Side-chain substitutions in a nanobody against a bacterial CoA-binding protein

The starting design was a nanobody (VHH) of 126 residues: QVQLVESGGGLVQAGGSLRLSCAASGLTFSDSLMAWFRRAPGKEREFVAAIYVEYDATYYADSVKGRFTISRDHAKNTVSLQMNSLRPEDTAVYYCAAVRLRPMLEPPSESTYDYWGQGTRVTVSA

Its target was a bacterial CoA-binding domain-containing protein, possibly just one domain of it: MERNKLIAVVGVSENPDKTGFKIFTDLLRAGFKVVAIGIRSGTVAGKPIYKSLKDLPVKPDMILTVVPPAGTDKIVDDAIYLGIKEVWMQPGSQSETAVQKAKAAEMKVTESGCFMLIHGIW

Backbone model:
């Protein structure tokens, strides 16, 4: 069941006008298991924002990127190092370099489509 | 300060079921990795199951997969272990363990956990 996957949402901030905040909070409301990754520490909906994947106490099953392409490059490097097996790149976060690296590391890559729309949340 | 109290142990026939509970106090429940370990007579303590409470992320020893289920109850600050299809080899003292979340935790490792209960005995008769 897809709702049993632990998803790391990358690009979360405390600003409710930002897409990362909206995606994170709407995934929580929809019953998904999510952890937040962002540039600055803080909290969203009572959950901590971690500054890197390496700071997580638990290895996520999937990375959902909500950052510019350069941020996706960096996070995919970390995901490969940690052995994370899936990345979903939201519209606007796709990086051809990151896709090639993730595929070479045998990760499952979704490089088009909105997770929120495909799962009926938006 | 931190206390873990196990309950639910007892005598059960092979093939039967038993549910263990671990009540946690003095620890932020949602900010915890909690686990069950067991020690059979004459053996070293071994990992059974673990749960990251906030995330409901679970881990199981191969020997119990499909038979045991770890779960949490936020309202009661408890973690439970539902043990089905019990075998004589499951006979052991079962210990609840906990640690505050920090980077790079290893759920199956005994040394990961800072806090331990006193244990509850489970005996599975043939």
């Amino acid at each position: 069941m897809e709702r049993n996957k632990l998803i790391a949402v990358v690009g979360v901030s405390e600003n409710p006008d930002k897409t990362g905040f909206k995606i994170f909070t709407d995934l929580l409301r929809a019953g998904f298991k999510v952890v937040a990754i962002g540039i600055r520490s803080g909290t969203v909906a009572g959950k901590p924002i971690y500054k890197s994947l390496k700071d997580l106490p638990v290895k996520p099953d999937m990375i959902l990127t909500v950052v510019p392409p350069a941020g996706t490059d960096k996070i995919v490097d970390d995901a490969i190092y940690l052995g994370i097996k899936e990345v979903w790149m939201q519209p606007g976060s796709q990086s051809e370099t990151a896709v090639q690296k993730a595929k070479a590391a045998e990760m499952k890559v979704t490089e088009s489509g909105c997770f929120m729309l495909i799962h009926g949340i938006w | 300060q931190v206390q873990l109290v196990e309950s639910g142990g007892g005598l059960v026939q092979a093939g039967g079921s038993l549910r263990l509970s671990c009540a946690a106090s003095g620890l932020t429940f949602s900010d915890s990795l909690m686990a069950w370990f067991r020690r059979a007579p004459g053996k070293e303590r071994e990992f059974v199951a673990a749960i990251y409470v906030e995330y409901d992320a679970t881990y199981y020893a191969d020997s119990v997969k499909g038979r045991f289920t770890i779960s949490r109850d936020h309202a009661k600050n408890t973690v439970s272990l539902q043990m089905n299809s019990l075998r004589p080899e499951d006979t052991a003292v079962y210990y609840c363990a906990a640690v505050r979340l920090r980077p790079m935790l290893e759920p199956p490792s005994e040394s990961t956990y800072d806090y331990w209960g006193q244990g509850t005995r489970v005996t599975v008769s043939a």

Every structure and outcome here was computed, and none was measured. Residues are numbered sequentially along each chain, not by an antibody scheme.

The nanobody sat on the target through CDR2 and CDR3. In CDR2, Y52 lay against target P57 and V58 and hydrogen-bonded to the P57 backbone, while Y55 covered a hydrophobic patch of target L6, V35 and V58. Binder E54 and D56 formed salt bridges with target K47 and K33 respectively, and D56 also made a backbone hydrogen bond to K33. In CDR3, L101 rested on target P57 and P103 on target D55. This design served as the current lead until a variant outranked it.

1. M104F/S109T gave lower predicted affinity than the starting design. In CDR3, M104 had only grazed target K54, L56 and P57, and S109 had made no lasting contact. The variant could not be placed reliably on the target, so the contacts did not explain the loss, and neither substitution could be singled out.

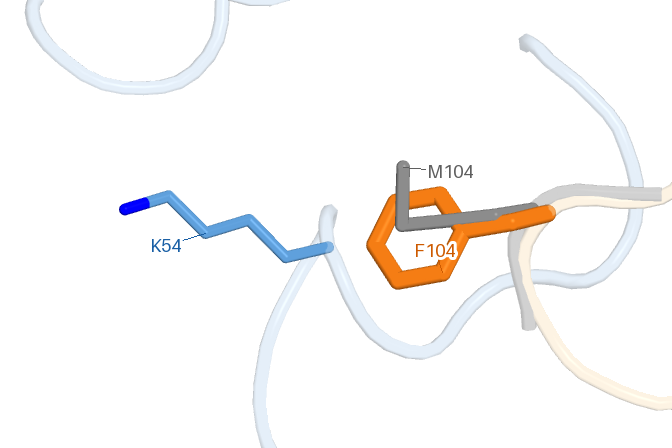
Binder M104F is shown near target K54, with the old side chain in gray, the new one in orange and the target in blue. Here and below, any dashes link polar atoms that lie close in one sampled model; only those that persist from model to model count as bonds in the text.

2. With Y52E/L105F, predicted affinity was lower, and the starting design remained the current lead. Binder Y52 had laid its ring on target P57 and V58, whereas L105 in CDR3 had merely brushed P57. No dependable binding geometry emerged. A charged glutamate probably suited those nonpolar neighbours poorly, although the larger residue at 105 may have contributed.

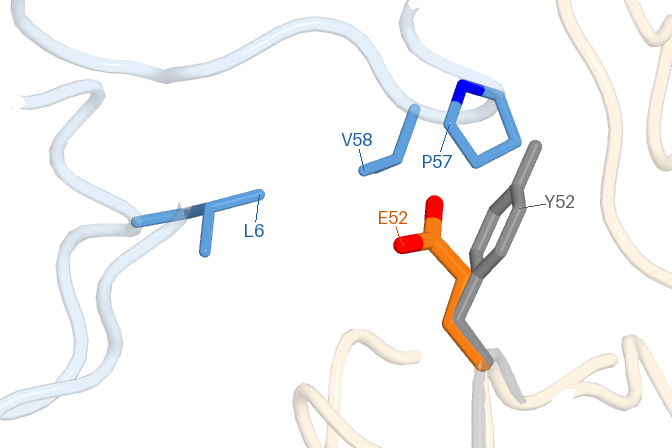
Binder Y52E is shown with target L6, P57 and V58, with the variant laid onto the earlier design's pose.

3. The single substitution Y55A lowered predicted affinity. Binder Y55 had spanned target L6, V35 and V58, and with alanine there the nanobody's placement became uncertain. A methyl group covers much less surface than an aromatic ring, which suggested that this patch needed a large side chain.

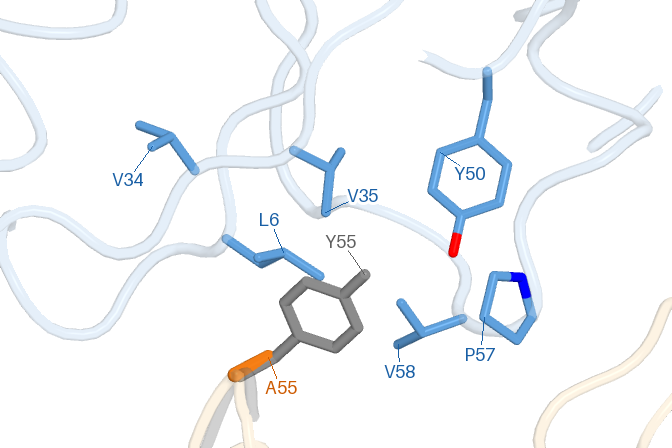
Binder Y55A is superimposed on the earlier pose among target L6, V35, Y50 and V58.

4. Y52I/Y55W had higher predicted affinity and became the current lead. Binder I52 kept the contact with target V58 but gave up tyrosine's packing and hydrogen bond at P57. Binder W55 still covered target L6 and V35, and reached Y50 and P57 in place of V58. Although unchanged, binder M104 now settled against target L56 and V58 and gained a main-chain hydrogen bond with P57. A smaller residue at 52 may have let CDR3 approach more closely, but the two substitutions were not tested apart.

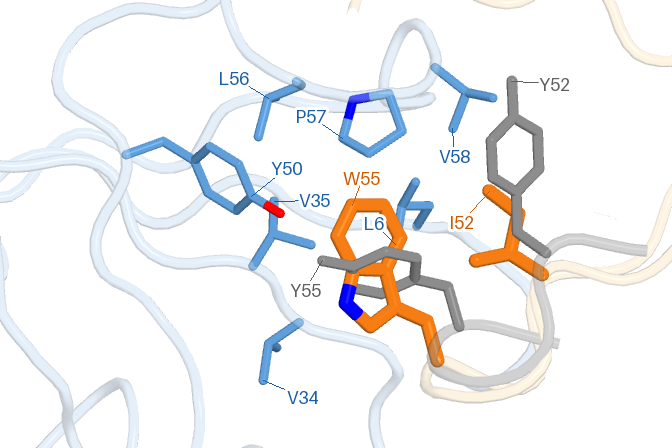
Binder Y52I and Y55W are shown with target L6, V35, Y50, P57 and V58.

5. For W55Y/M104F, predicted affinity was far lower than for the current lead. The pair altered two hydrophobic contacts at once: binder W55 on target L6, V35, Y50 and P57, and binder M104 on target L56 and V58. With no trustworthy model of the new complex, this variant alone could not show which change mattered more.

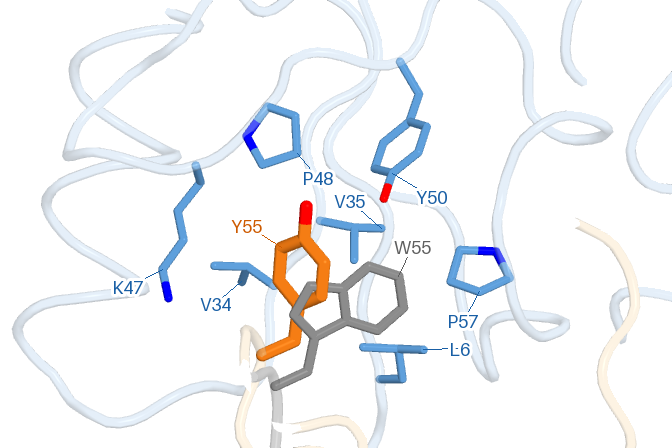
Binder W55Y is shown beside target L6, V35, Y50 and P57.

6. W55R/D56R sent predicted affinity far lower and left the binding mode unresolved. Binder W55 had covered largely nonpolar surface, and binder D56 had paired with the positive charge of target K33. Two arginines plausibly traded that attraction for repulsion while also putting a charge on the hydrophobic patch.

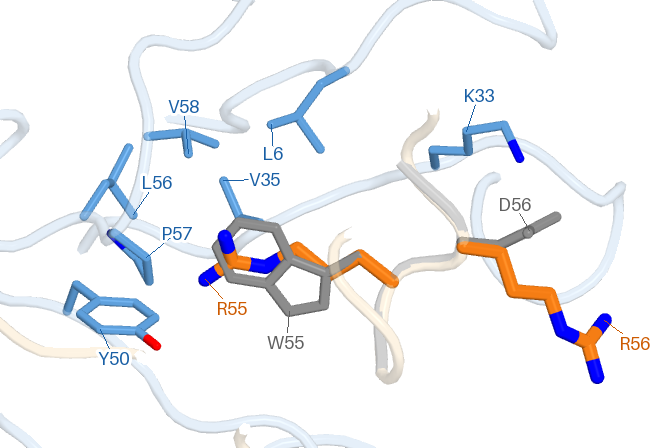
Binder W55R and D56R are overlaid on the earlier pose near target L6, K33, V35 and Y50.

7. Made alone, M104F resulted in lower predicted affinity. Binder M104 had fitted against target L56 and V58 while its backbone hydrogen-bonded to those of L56 and P57. The variant had no well-defined position on the target, but a rigid ring may have been unable to follow the path of the flexible methionine. The loss was smaller than in variant 5, hinting that W55Y had added to the cost there.

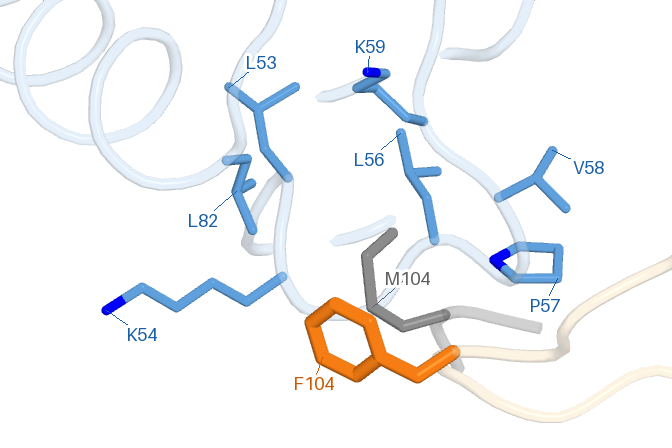
Binder M104F is shown among target K54, L56, P57, V58 and L82.

8. After I52L/P103M, predicted affinity was much lower. Binder I52 had contacted target V58, and binder P103 had leaned on target D55, but the new contacts could not be established. Losing proline may have loosened CDR3 right beside M104, and leucine's different branching may have fitted V58 less well. Either effect, or both, could have been responsible.

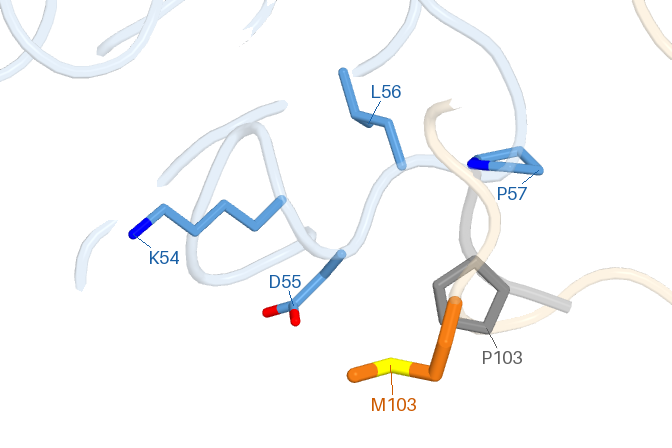
Binder P103M is shown alongside target K54, D55, L56 and P57.

9. I52V/E54L brought higher predicted affinity, and both substitutions were carried forward. Binder V52 still reached target V58 despite being one carbon smaller. At binder position 54, the salt bridge to target K47 gave way to packing and a backbone hydrogen bond with the same lysine. Lysine has a long hydrocarbon stem beneath its charge, so leucine may have been a better partner than glutamate, though the gain belonged to the pair.

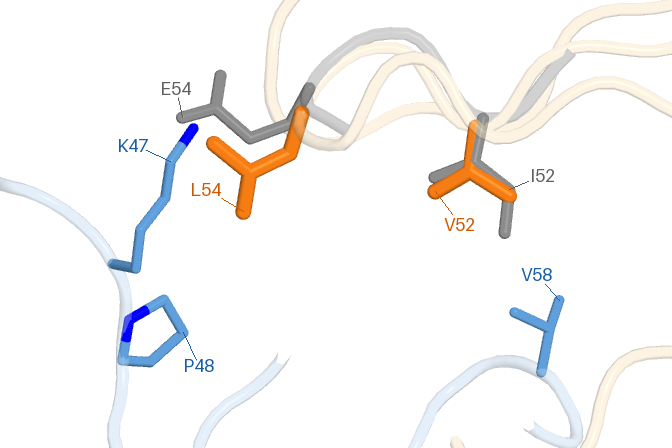
Binder E54L and I52V are shown with target K47, P48 and V58.

10. T58S/L105N left predicted affinity far lower than that of the current lead. Binder T58 had been only at the fringe of target K33, while binder L105 had shared a main-chain hydrogen bond with target P57. Asparagine could in principle make the same bond, and no reliable complex was obtained to explain the drop. A polar side chain might have disturbed the loop that presented this backbone.

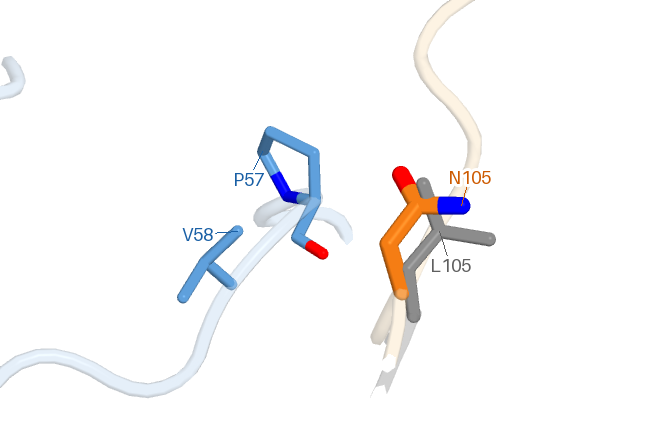
Binder L105N is shown next to target P57 and V58.

11. W55Y on its own yielded higher predicted affinity, making this variant the current lead. Tryptophan had touched target L6, V35, Y50 and P57, whereas binder Y55 packed against V35 and hydrogen-bonded to Y50. That polar bond may have been worth more than the broader coverage. The same substitution had been part of the unfavorable variant 5, but alongside binder I52, E54 and F104, so its value appeared to depend on the surrounding residues.

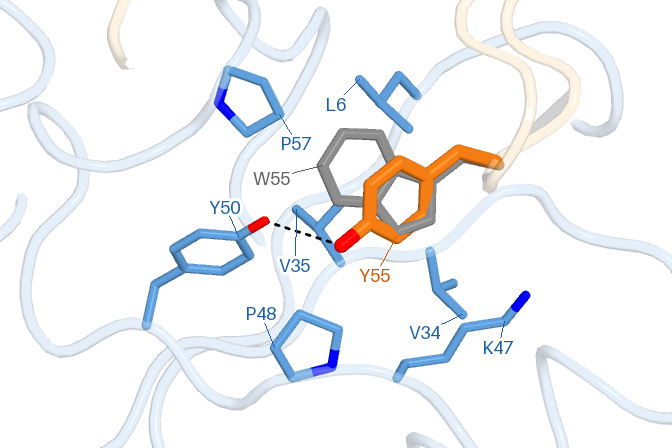
Binder W55Y is shown with target L6, V35, K47, Y50 and P57.

12. L105M/P107I came out with lower predicted affinity. Binder M105 kept the main-chain bond to target P57 and added packing there, and binder I107 met target V58 as proline had. In CDR2, however, D56 lost its backbone hydrogen bond to target K33, and A57 lost its contact with target L6. The changes in CDR3 may have shifted the nanobody enough to cost more in the other loop than they gained locally.

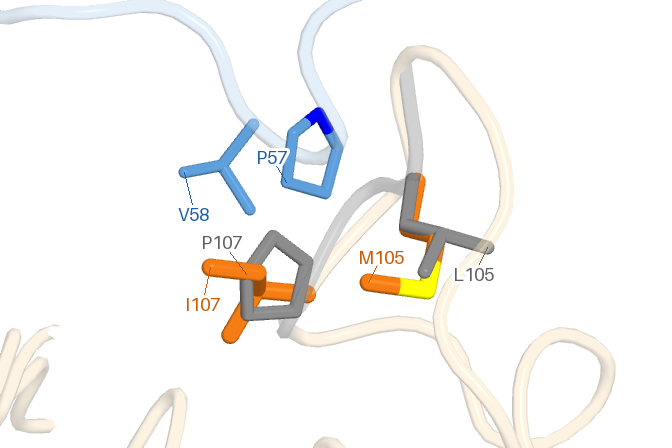
Binder L105M and P107I are shown against target P57 and V58.

13. When M104F was made in the current lead, predicted affinity was far lower. The main-chain bonds to target L56 and P57 survived, but the ring lay against target K54 and L82, whereas methionine had packed against L56 and V58. This suggested that the place occupied by the side chain mattered, and that hydrophobic bulk directed elsewhere could not make up for it.

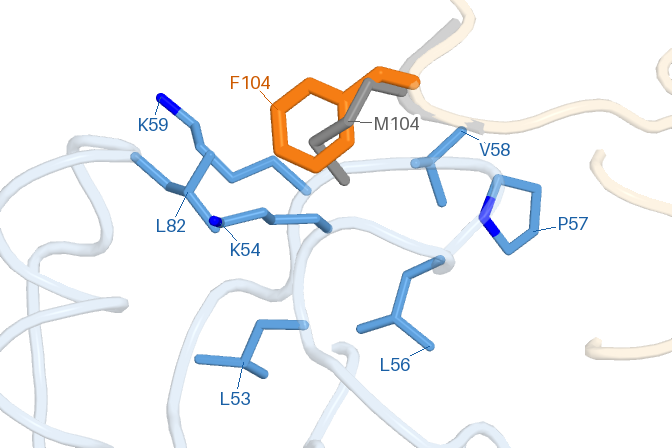
Binder M104F is shown with target K54, L56, V58 and L82 around it.

14. The pair M104Q/L105I produced much lower predicted affinity and no convincing bound arrangement. Both binder positions had hydrogen-bonded to the target backbone at P57, with M104 also engaging L56 and V58. Glutamine is close to methionine in length, but its amide probably suited those nonpolar side chains poorly. A β-branched isoleucine may also have strained the adjoining backbone.

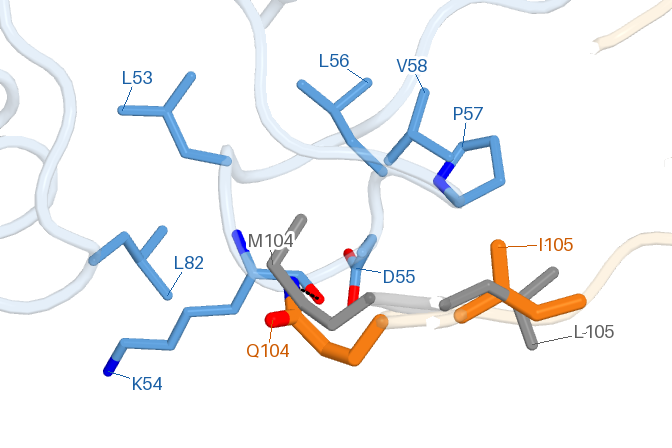
Binder M104Q and L105I are shown near target L56, P57 and V58.

15. With R102Y/M104Y, predicted affinity was far lower, and the current lead was kept. Binder R102 had only skimmed target L56 and P57, while binder M104 had been closely engaged with L56, P57 and V58. The variant's position on the target was uncertain. The result was consistent with the losses seen for phenylalanine at 104, though an effect of R102Y could not be excluded.

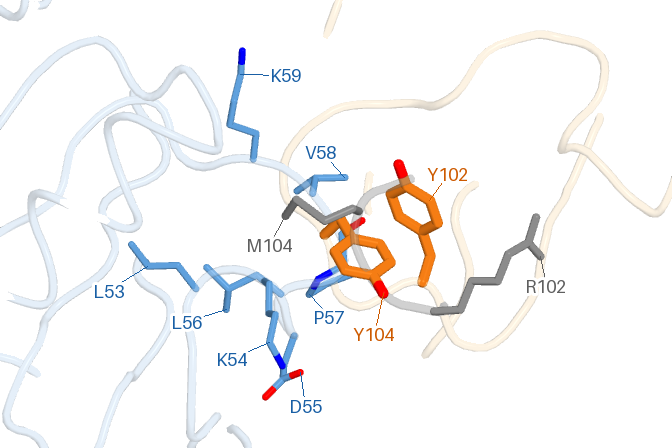
Binder M104Y and R102Y are laid onto the earlier pose beside target K54, L56, P57 and V58.

The best design overall was variant 11, which differed from the start by Y52V/E54L and had far higher predicted affinity, with a confidently modelled interface. Its sequence was: QVQLVESGGGLVQAGGSLRLSCAASGLTFSDSLMAWFRRAPGKEREFVAAIVVLYDATYYADSVKGRFTISRDHAKNTVSLQMNSLRPEDTAVYYCAAVRLRPMLEPPSESTYDYWGQGTRVTVSA

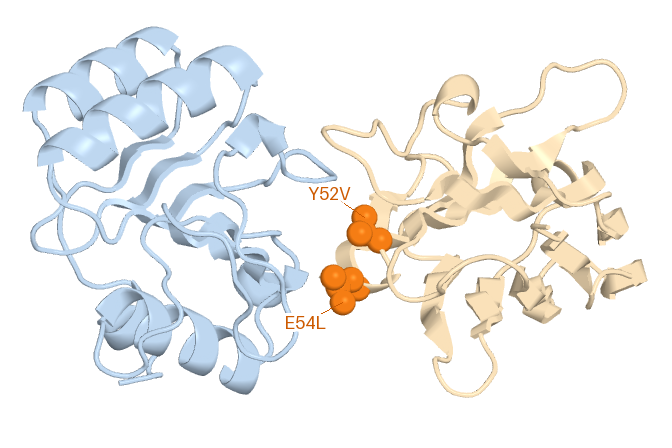
The whole final complex is shown with the target in pale blue, the binder in pale orange and the side chains that differ from the start as orange spheres.

The predictions favored a binder that gripped the target's L56–P57–V58 loop through both backbone and side chains. Binder M104 and L105 supplied the main-chain hydrogen bonds, with the flexible, nonpolar methionine lying against target L56 and V58. Around them, binder L101, P103 and P107 contacted target P57, D55 and V58 respectively. In CDR2, the favored combination was a small β-branched residue at 52 against target V58, leucine at 54 along target K47, and an aromatic residue at 55 over target V35, preferably in this setting a tyrosine bonded to target Y50. Binder D56 paired with target K33, and binder A57 touched target L6.

The predictions most clearly disfavored phenylalanine at binder position 104 and alanine at 55, since each was tested alone. Evidence from paired substitutions also argued, less directly, against glutamine or tyrosine at 104, glutamate or leucine at 52, arginines at 55 and 56, and replacing L105 or the prolines at 103 and 107.